The target is a Rieske domain-containing protein from Hymenobacteraceae.

Target sequence: MRSKRLLLPLLAILTGACSKDSNNNSPIIPYVPVNTQVSINSQLYPDLRQDGGYAYLPEGYKGIIVVRQNAGSYLAFERTCTYDPTNNCVLEVDPSRLYITDPCCGSQFNLQGQVIGGPAISALVQYRTSLVASTLYISN

Starting minibinder: SYKKRIRKLKREYNRLARLLLRKGGKKIRKKVRKQRKLQLEIIKLMEKRAKSPKEYKHIMKFYRRRIKNYRRMLKKIQ

Structure prediction before any mutation:
Amino acid sequence: MRSKRLLLPLLAILTGACSKDSNNNSPIIPYVPVNTQVSINSQLYPDLRQDGGYAYLPEGYKGIIVVRQNAGSYLAFERTCTYDPTNNCVLEVDPSRLYITDPCCGSQFNLQGQVIGGPAISALVQYRTSLVASTLYISN
Amino acid sequence: SYKKRIRKLKREYNRLARLLLRKGGKKIRKKVRKQRKLQLEIIKLMEKRAKSPKEYKHIMKFYRRRIKNYRRMLKKIQ
């Protein structure tokens, strides 16, 4: 029991600290410091209280997508595609709300930021998230 | 009909995936197997929900993007 609780904080730190970028075949996305927060009860972001709901935030290189996985779990991704980060497109949650896509190149990522279809080969850049009461803290 | 068009897209999608799995190197085959599993999970959810032309169009768009990328991958194998 103690090891599960200790592993959960370590896993959250690792996932929040880990860029999913592959060094070999992925372009470099510029680092932009992020230290921000959002209330999950905000009237500006009503979808943050629905599983699979999302919000766009202005921070980061091209912005942030926050996606609710479930009531206690939110992930935050850099809105830059890992295939061609310098193009004019910004990642969008598809109208189906089942995946994230780059409208320029057609790369697709699931709501956990994994590549589900190329040309991108690396997972989305992920920001660290921590939910304390109703406040979601987002940082890198 | 949308269902007829989706069946045609599904056939082409499967045909291209099989070609990549036969003709691709180890790296390409591993990528196709992994990504195809995730793609089929998404397609299954879309098909379960689909009732309107808008939802059928979501499925067609998904297949078209995967087909385009598979064709690009096959071209590079030549």

Every structure and outcome here is computed, not measured in an experiment.

We begin with Gln35Leu, Gln39Asn and His58Leu, which together probably improve predicted binding and give us our working design. On the binder's second helix, Leu35 takes over the packing against target Ile116, while the shorter Asn39 keeps a hydrogen bond to that residue's backbone. On the third helix, Leu58 rests on target Ser96. Leucine plausibly suits the greasy Ile116 better than glutamine does, though we cannot credit any one mutation.

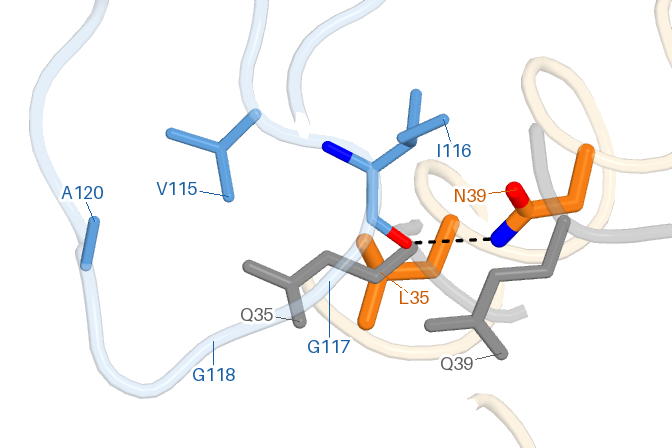
Gln35Leu and Gln39Asn near target Val115, Ile116 and Gly117, with old side chains gray, new ones orange and target residues blue. Dashes in these pictures mark polar contacts in a single prediction; the text follows the consensus of the predictions, so the two can differ.

Next come Lys31Arg and Arg66Gln. The prediction places this pair above the working design, so we keep both. Lys31 only grazed target Ile121, whereas the longer arginine lies against it. Gln66 still hydrogen-bonds to target Gln108 but lets go of the Ile116 backbone, and binder Asn69 picks up target Gly118. The new contacts may outweigh the lost one.

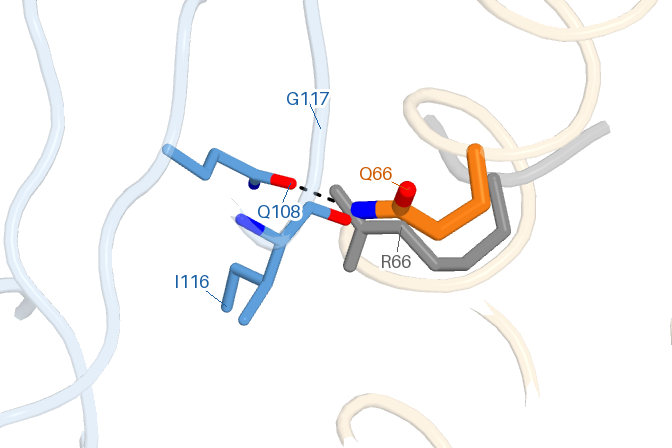
Arg66Gln beside target Gln108, Ile116 and Gly117.

The variant with Lys34Glu, Ile42Glu and Arg49Lys is predicted to be a far worse binder than the working design. It cannot be placed reliably, so we reason from the old contacts. Ile42 sat against target Leu98 and Tyr99, where burying a carboxylate should be costly. Arg49 also touched that leucine, while Lys34 hardly reached the target.

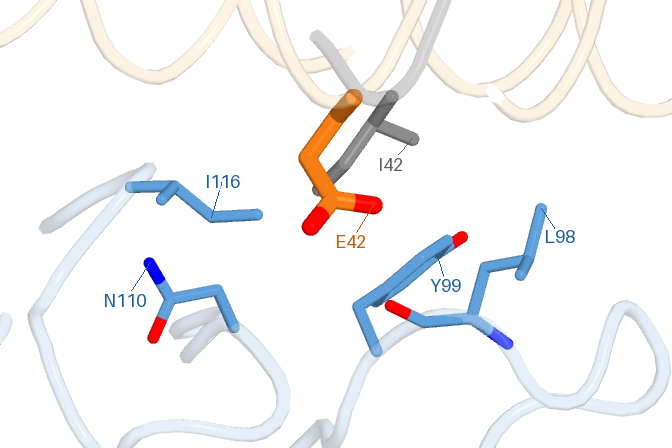
Ile42Glu with target Leu98, Tyr99 and Ile116.

If we introduce Ala17Ser, Arg65Gln and Gln66Arg, we can expect about the same binding, so the working design stays. Position 17 makes no lasting target contact. Gln65 trades hydrogen bonds to the backbone of target Cys105 and Gly106 for bonds to Tyr99 and Gln108. Either residue at 66 bonds to target Gln108, so this looks like an even exchange of polar contacts.

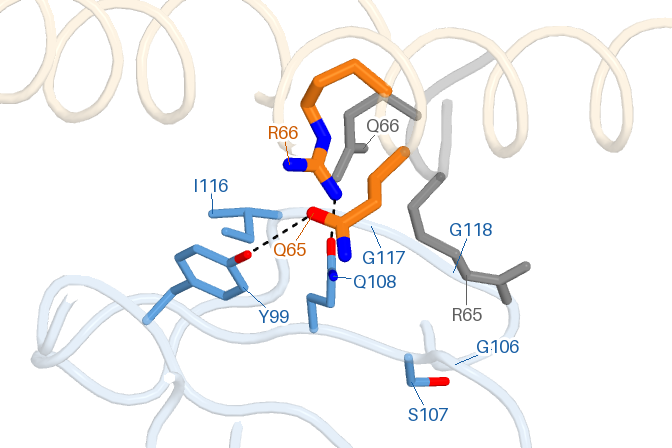
Arg65Gln and Gln66Arg near target Tyr99, Gly106 and Gln108.

Leu38Asn, Arg49His and Arg72Phe make the binder far inferior to the working design in predicted binding. No convincing complex emerges. Leu38 had covered target Gln114 and Ile116, and a small polar asparagine seems a poor replacement. But the two arginines had held target Ser96, Leu98 and Pro119, so the damage may be spread across the interface.

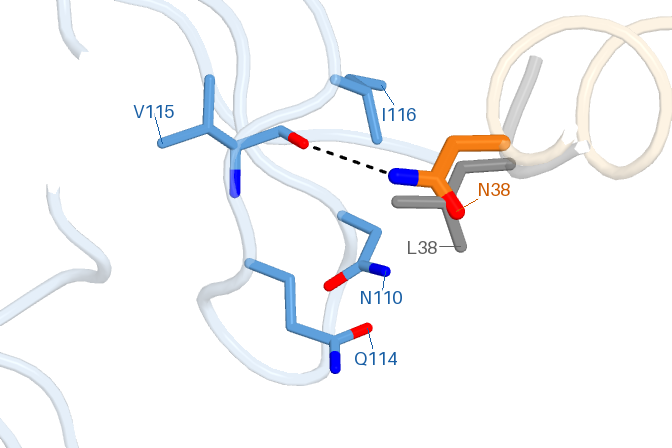
Leu38Asn beside target Gln114, Val115 and Ile116.

Lys34Glu, Phe62Leu and Arg72Asn probably impair binding, and the predicted loss is large. The binder's position becomes uncertain. Phe62 had lain against target Tyr99 and Ile116, a space that leucine may not fill, and asparagine may be too short to reach target Pro119 as Arg72 did.

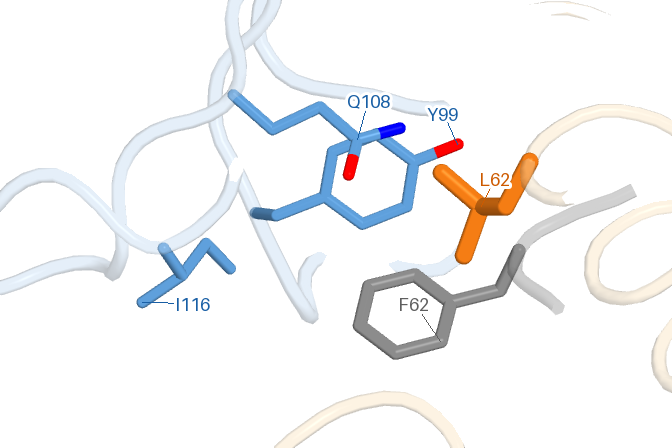
Phe62Leu with target Tyr99, Gln108 and Ile116.

Now take Leu38Phe, Ile42Leu and Arg72Glu. The calculation puts them far below the working design. Phe38 still meets target Gln114 and Ile116, and Leu42 still meets target Leu98 and Tyr99. Glu72, however, loses target Pro119, and binder Arg49 comes off Leu98. Those losses may matter, or the new hydrophobic shapes may fit less well despite having the same neighbors.

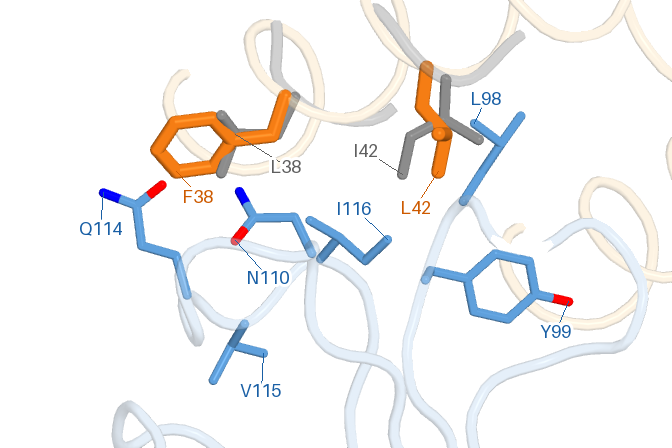
Leu38Phe and Ile42Leu against target Leu98, Tyr99, Gln114 and Ile116.

With Leu35Met, Leu45Ala and Arg49Lys, the variant is modelled as about as good a binder as the working design, which we retain. Methionine preserves the packing on target Ile116, and even alanine at 45 touches target Leu98. Lys49 gives up the hydrogen bond to the backbone of target Ser96. Perhaps in compensation, binder Met46 reaches Leu98 and binder Arg65 forms a salt bridge with target Asp94.

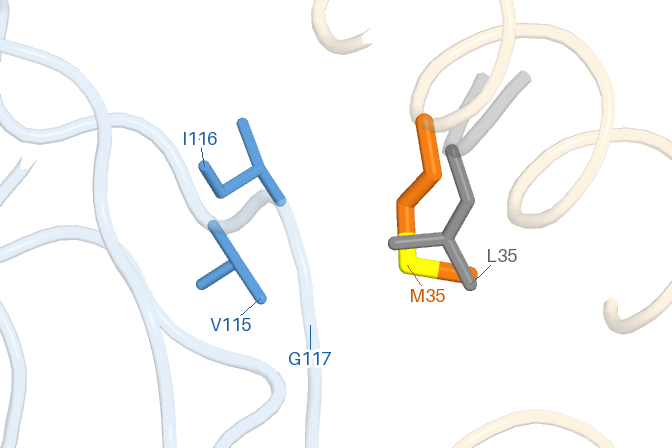
Leu35Met beside target Val115, Ile116 and Gly117.

If we bring in Arg65Tyr, Gln66Trp and Arg72Leu, we see much looser predicted binding. Tyr65 moves onto target Gly117 and Gly118, Trp66 bonds to the target's Ile116 backbone instead of Gln108, and Leu72 has no lasting partner. The whole binder shifts, and its Leu38, Leu45 and Leu58 all lose packing. The large rings may gain their contacts by displacing the rest of the interface.

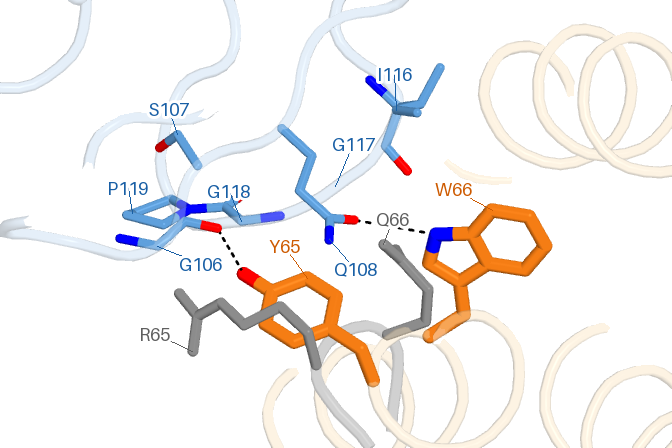
Arg65Tyr and Gln66Trp near target Gln108, Ile116, Gly117 and Gly118.

In terms of computed binding, Leu38Phe, Ile42Leu and Leu58Lys leave the binder far behind the working design. This time no dependable arrangement is found. Lysine puts a charge where Leu58 rested on target Ser96. The Phe38 and Leu42 pair has now fared badly with different companions, which suggests that shape matters around target Leu98 and Ile116.

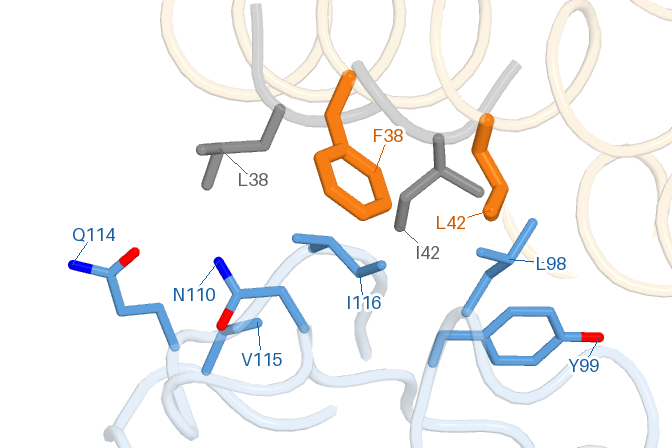
Leu38Phe and Ile42Leu with target Leu98, Tyr99, Asn110 and Ile116.

Arg31Gly, Leu38Phe and Arg49Leu are predicted to impair binding severely. Again we have only the old contacts to go on. Glycine removes the side chain that met target Ile121 and may loosen the helix, while leucine cannot reproduce arginine's hydrogen bond to target Ser96. Phe38 is once more a suspect, though we have not seen it alone.

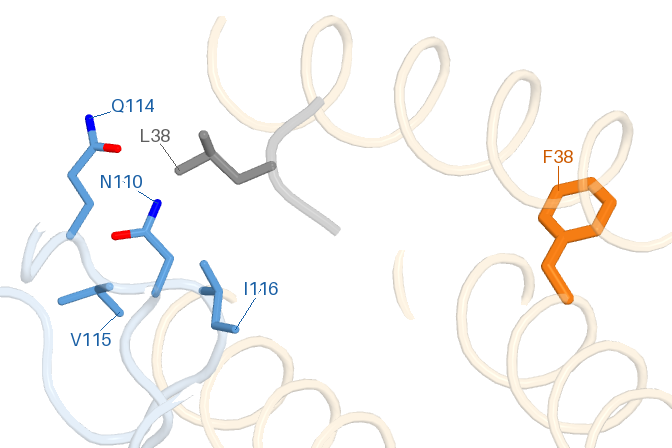
Leu38Phe, laid onto the earlier design's pose, near target Gln114 and Ile116.

This round brings Leu20Ala, Lys37Arg and Arg65Gln. The prediction ranks them above the working design, and all three go forward. Positions 20 and 37 make no lasting target contact, before or after. Gln65 drops arginine's backbone hydrogen bonds but stays against target Gly106 and Gln108. Binder Leu35, Met46 and Gln66 gain packing on target Val115, Leu98 and Gln108, respectively, although Phe62 leaves target Ile116. Better overall seating may explain the gain, but Arg65Gln brought none in its earlier combination, so context seems to count.

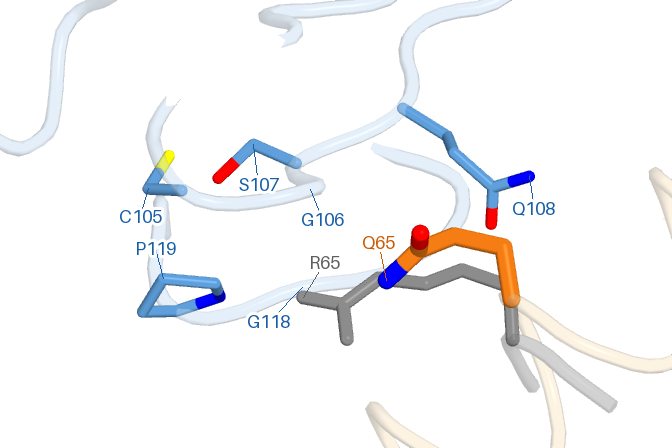
Arg65Gln beside target Cys105, Gly106 and Gln108.

The Leu38Arg, Ile42Met and Phe62Leu variant is expected to be a far worse binder than the new working design. It finds no reliable seat. The original side chains covered target Ile116, Leu98 and Tyr99, respectively. Adding a charge to this largely hydrophobic patch while reshaping its other contacts is plausibly too much.

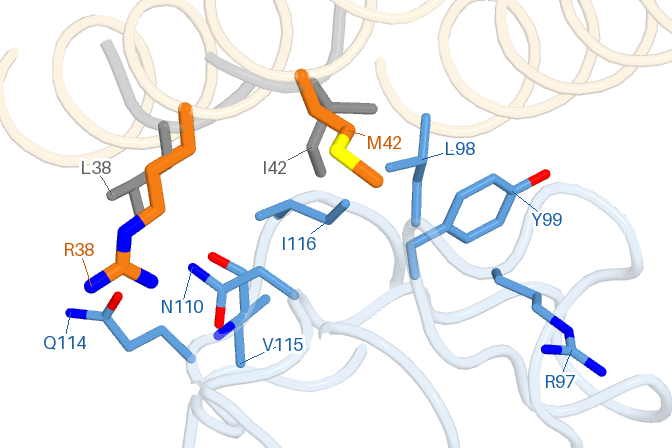
Leu38Arg and Ile42Met, overlaid on the earlier design's pose, with target Leu98, Tyr99 and Ile116.

If we make Arg31Tyr, Lys61Glu and Gln66Met, we should expect much weaker binding. The resulting complex is too uncertain to read. Lys61 had formed a salt bridge with target Asp94, which glutamate would tend to repel. Arg31 had bonded to the backbone of target Gly118 and Ala120, and Gln66 to target Gln108 and Ile116, so several polar anchors are at risk together.

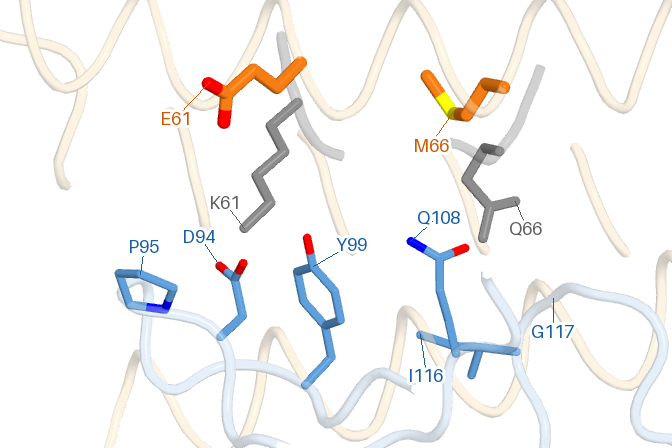
Gln66Met and Lys61Glu, placed on the earlier design's pose, near target Asp94, Gln108 and Ile116.

Arg31Lys, Asn39Asp and Lys61Arg make the binder far inferior to the working design in modelled binding. Arg61 keeps the salt bridge to target Asp94, but Lys31 and Asp39 lose their hydrogen bonds to the target backbone. Lysine lacks arginine's broad array of donors, and aspartate lacks asparagine's donating amide, which may be why such conservative mutations cost so much.

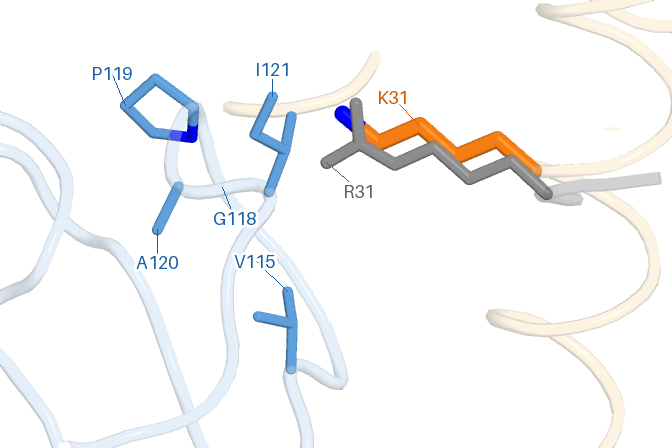
Arg31Lys beside target Gly118, Pro119, Ala120 and Ile121.

Asn39Tyr, Arg49Met and Leu58Met probably weaken binding, by a wide predicted margin. Met58 keeps the packing on target Pro95 and Ser96, and position 49 was already only brushing the target. Tyr39 loses the bond to the backbone of target Ile116, and binder Asn69 loses its bond to target Gln108. The previous round lost both as well, making them likely contributors.

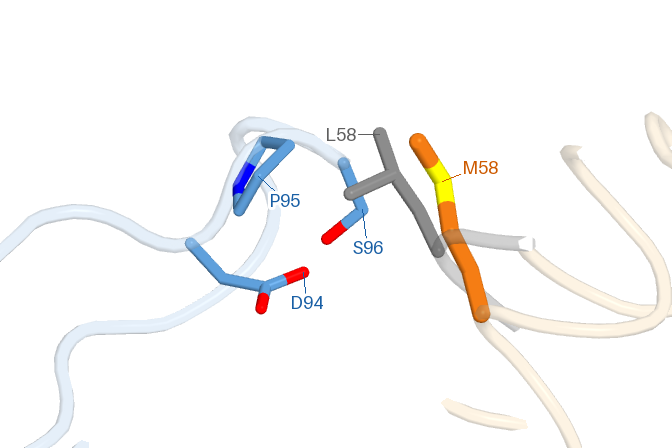
Leu58Met beside target Asp94, Pro95 and Ser96.

The best design overall comes from round twelve and is predicted to bind far better than the start. It carries Leu20Ala, Lys31Arg, Gln35Leu, Lys37Arg, Gln39Asn, His58Leu, Arg65Gln and Arg66Gln.

Final sequence: SYKKRIRKLKREYNRLARLALRKGGKKIRKRVRKLRRLNLEIIKLMEKRAKSPKEYKLIMKFYRQQIKNYRRMLKKIQ

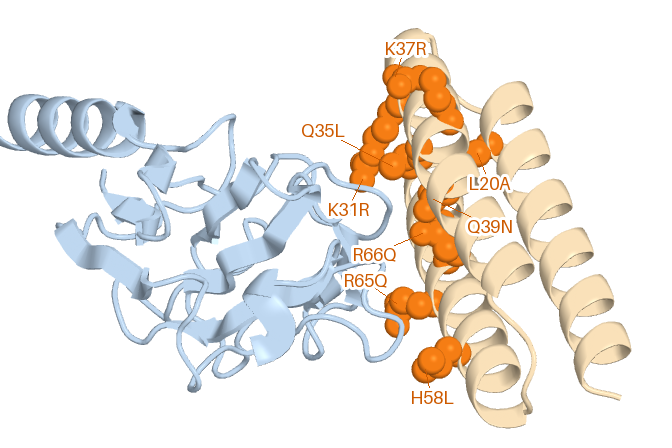
The final complex, with the target pale blue, the binder pale orange and side chains that differ from the start as orange spheres.

So what does this target want? The predictions favor a well-fitted hydrophobic center: binder Leu35 and Leu38 on target Ile116, Ile42 on target Leu98 with help from Leu45 and Met46, and Phe62 on target Tyr99. Binder Leu58 covers target Pro95 and Ser96. Methionine at 35 and alanine at 45 appear tolerable.

Around that center, they favor hydrogen-bond donors for the target's loop backbone, especially binder Arg31 and Asn39, and amides at 65, 66 and 69 around target Gln108. They also favor a positive charge at 61 facing target Asp94, and Arg72 reaching target Tyr83 and Pro119.

They disfavor charge or altered shape at binder positions 38, 42 and 62, paired aromatic rings at 65 and 66, and loss of the donors at 31 and 39. Because the mutations always came in groups, each of these preferences remains an inference.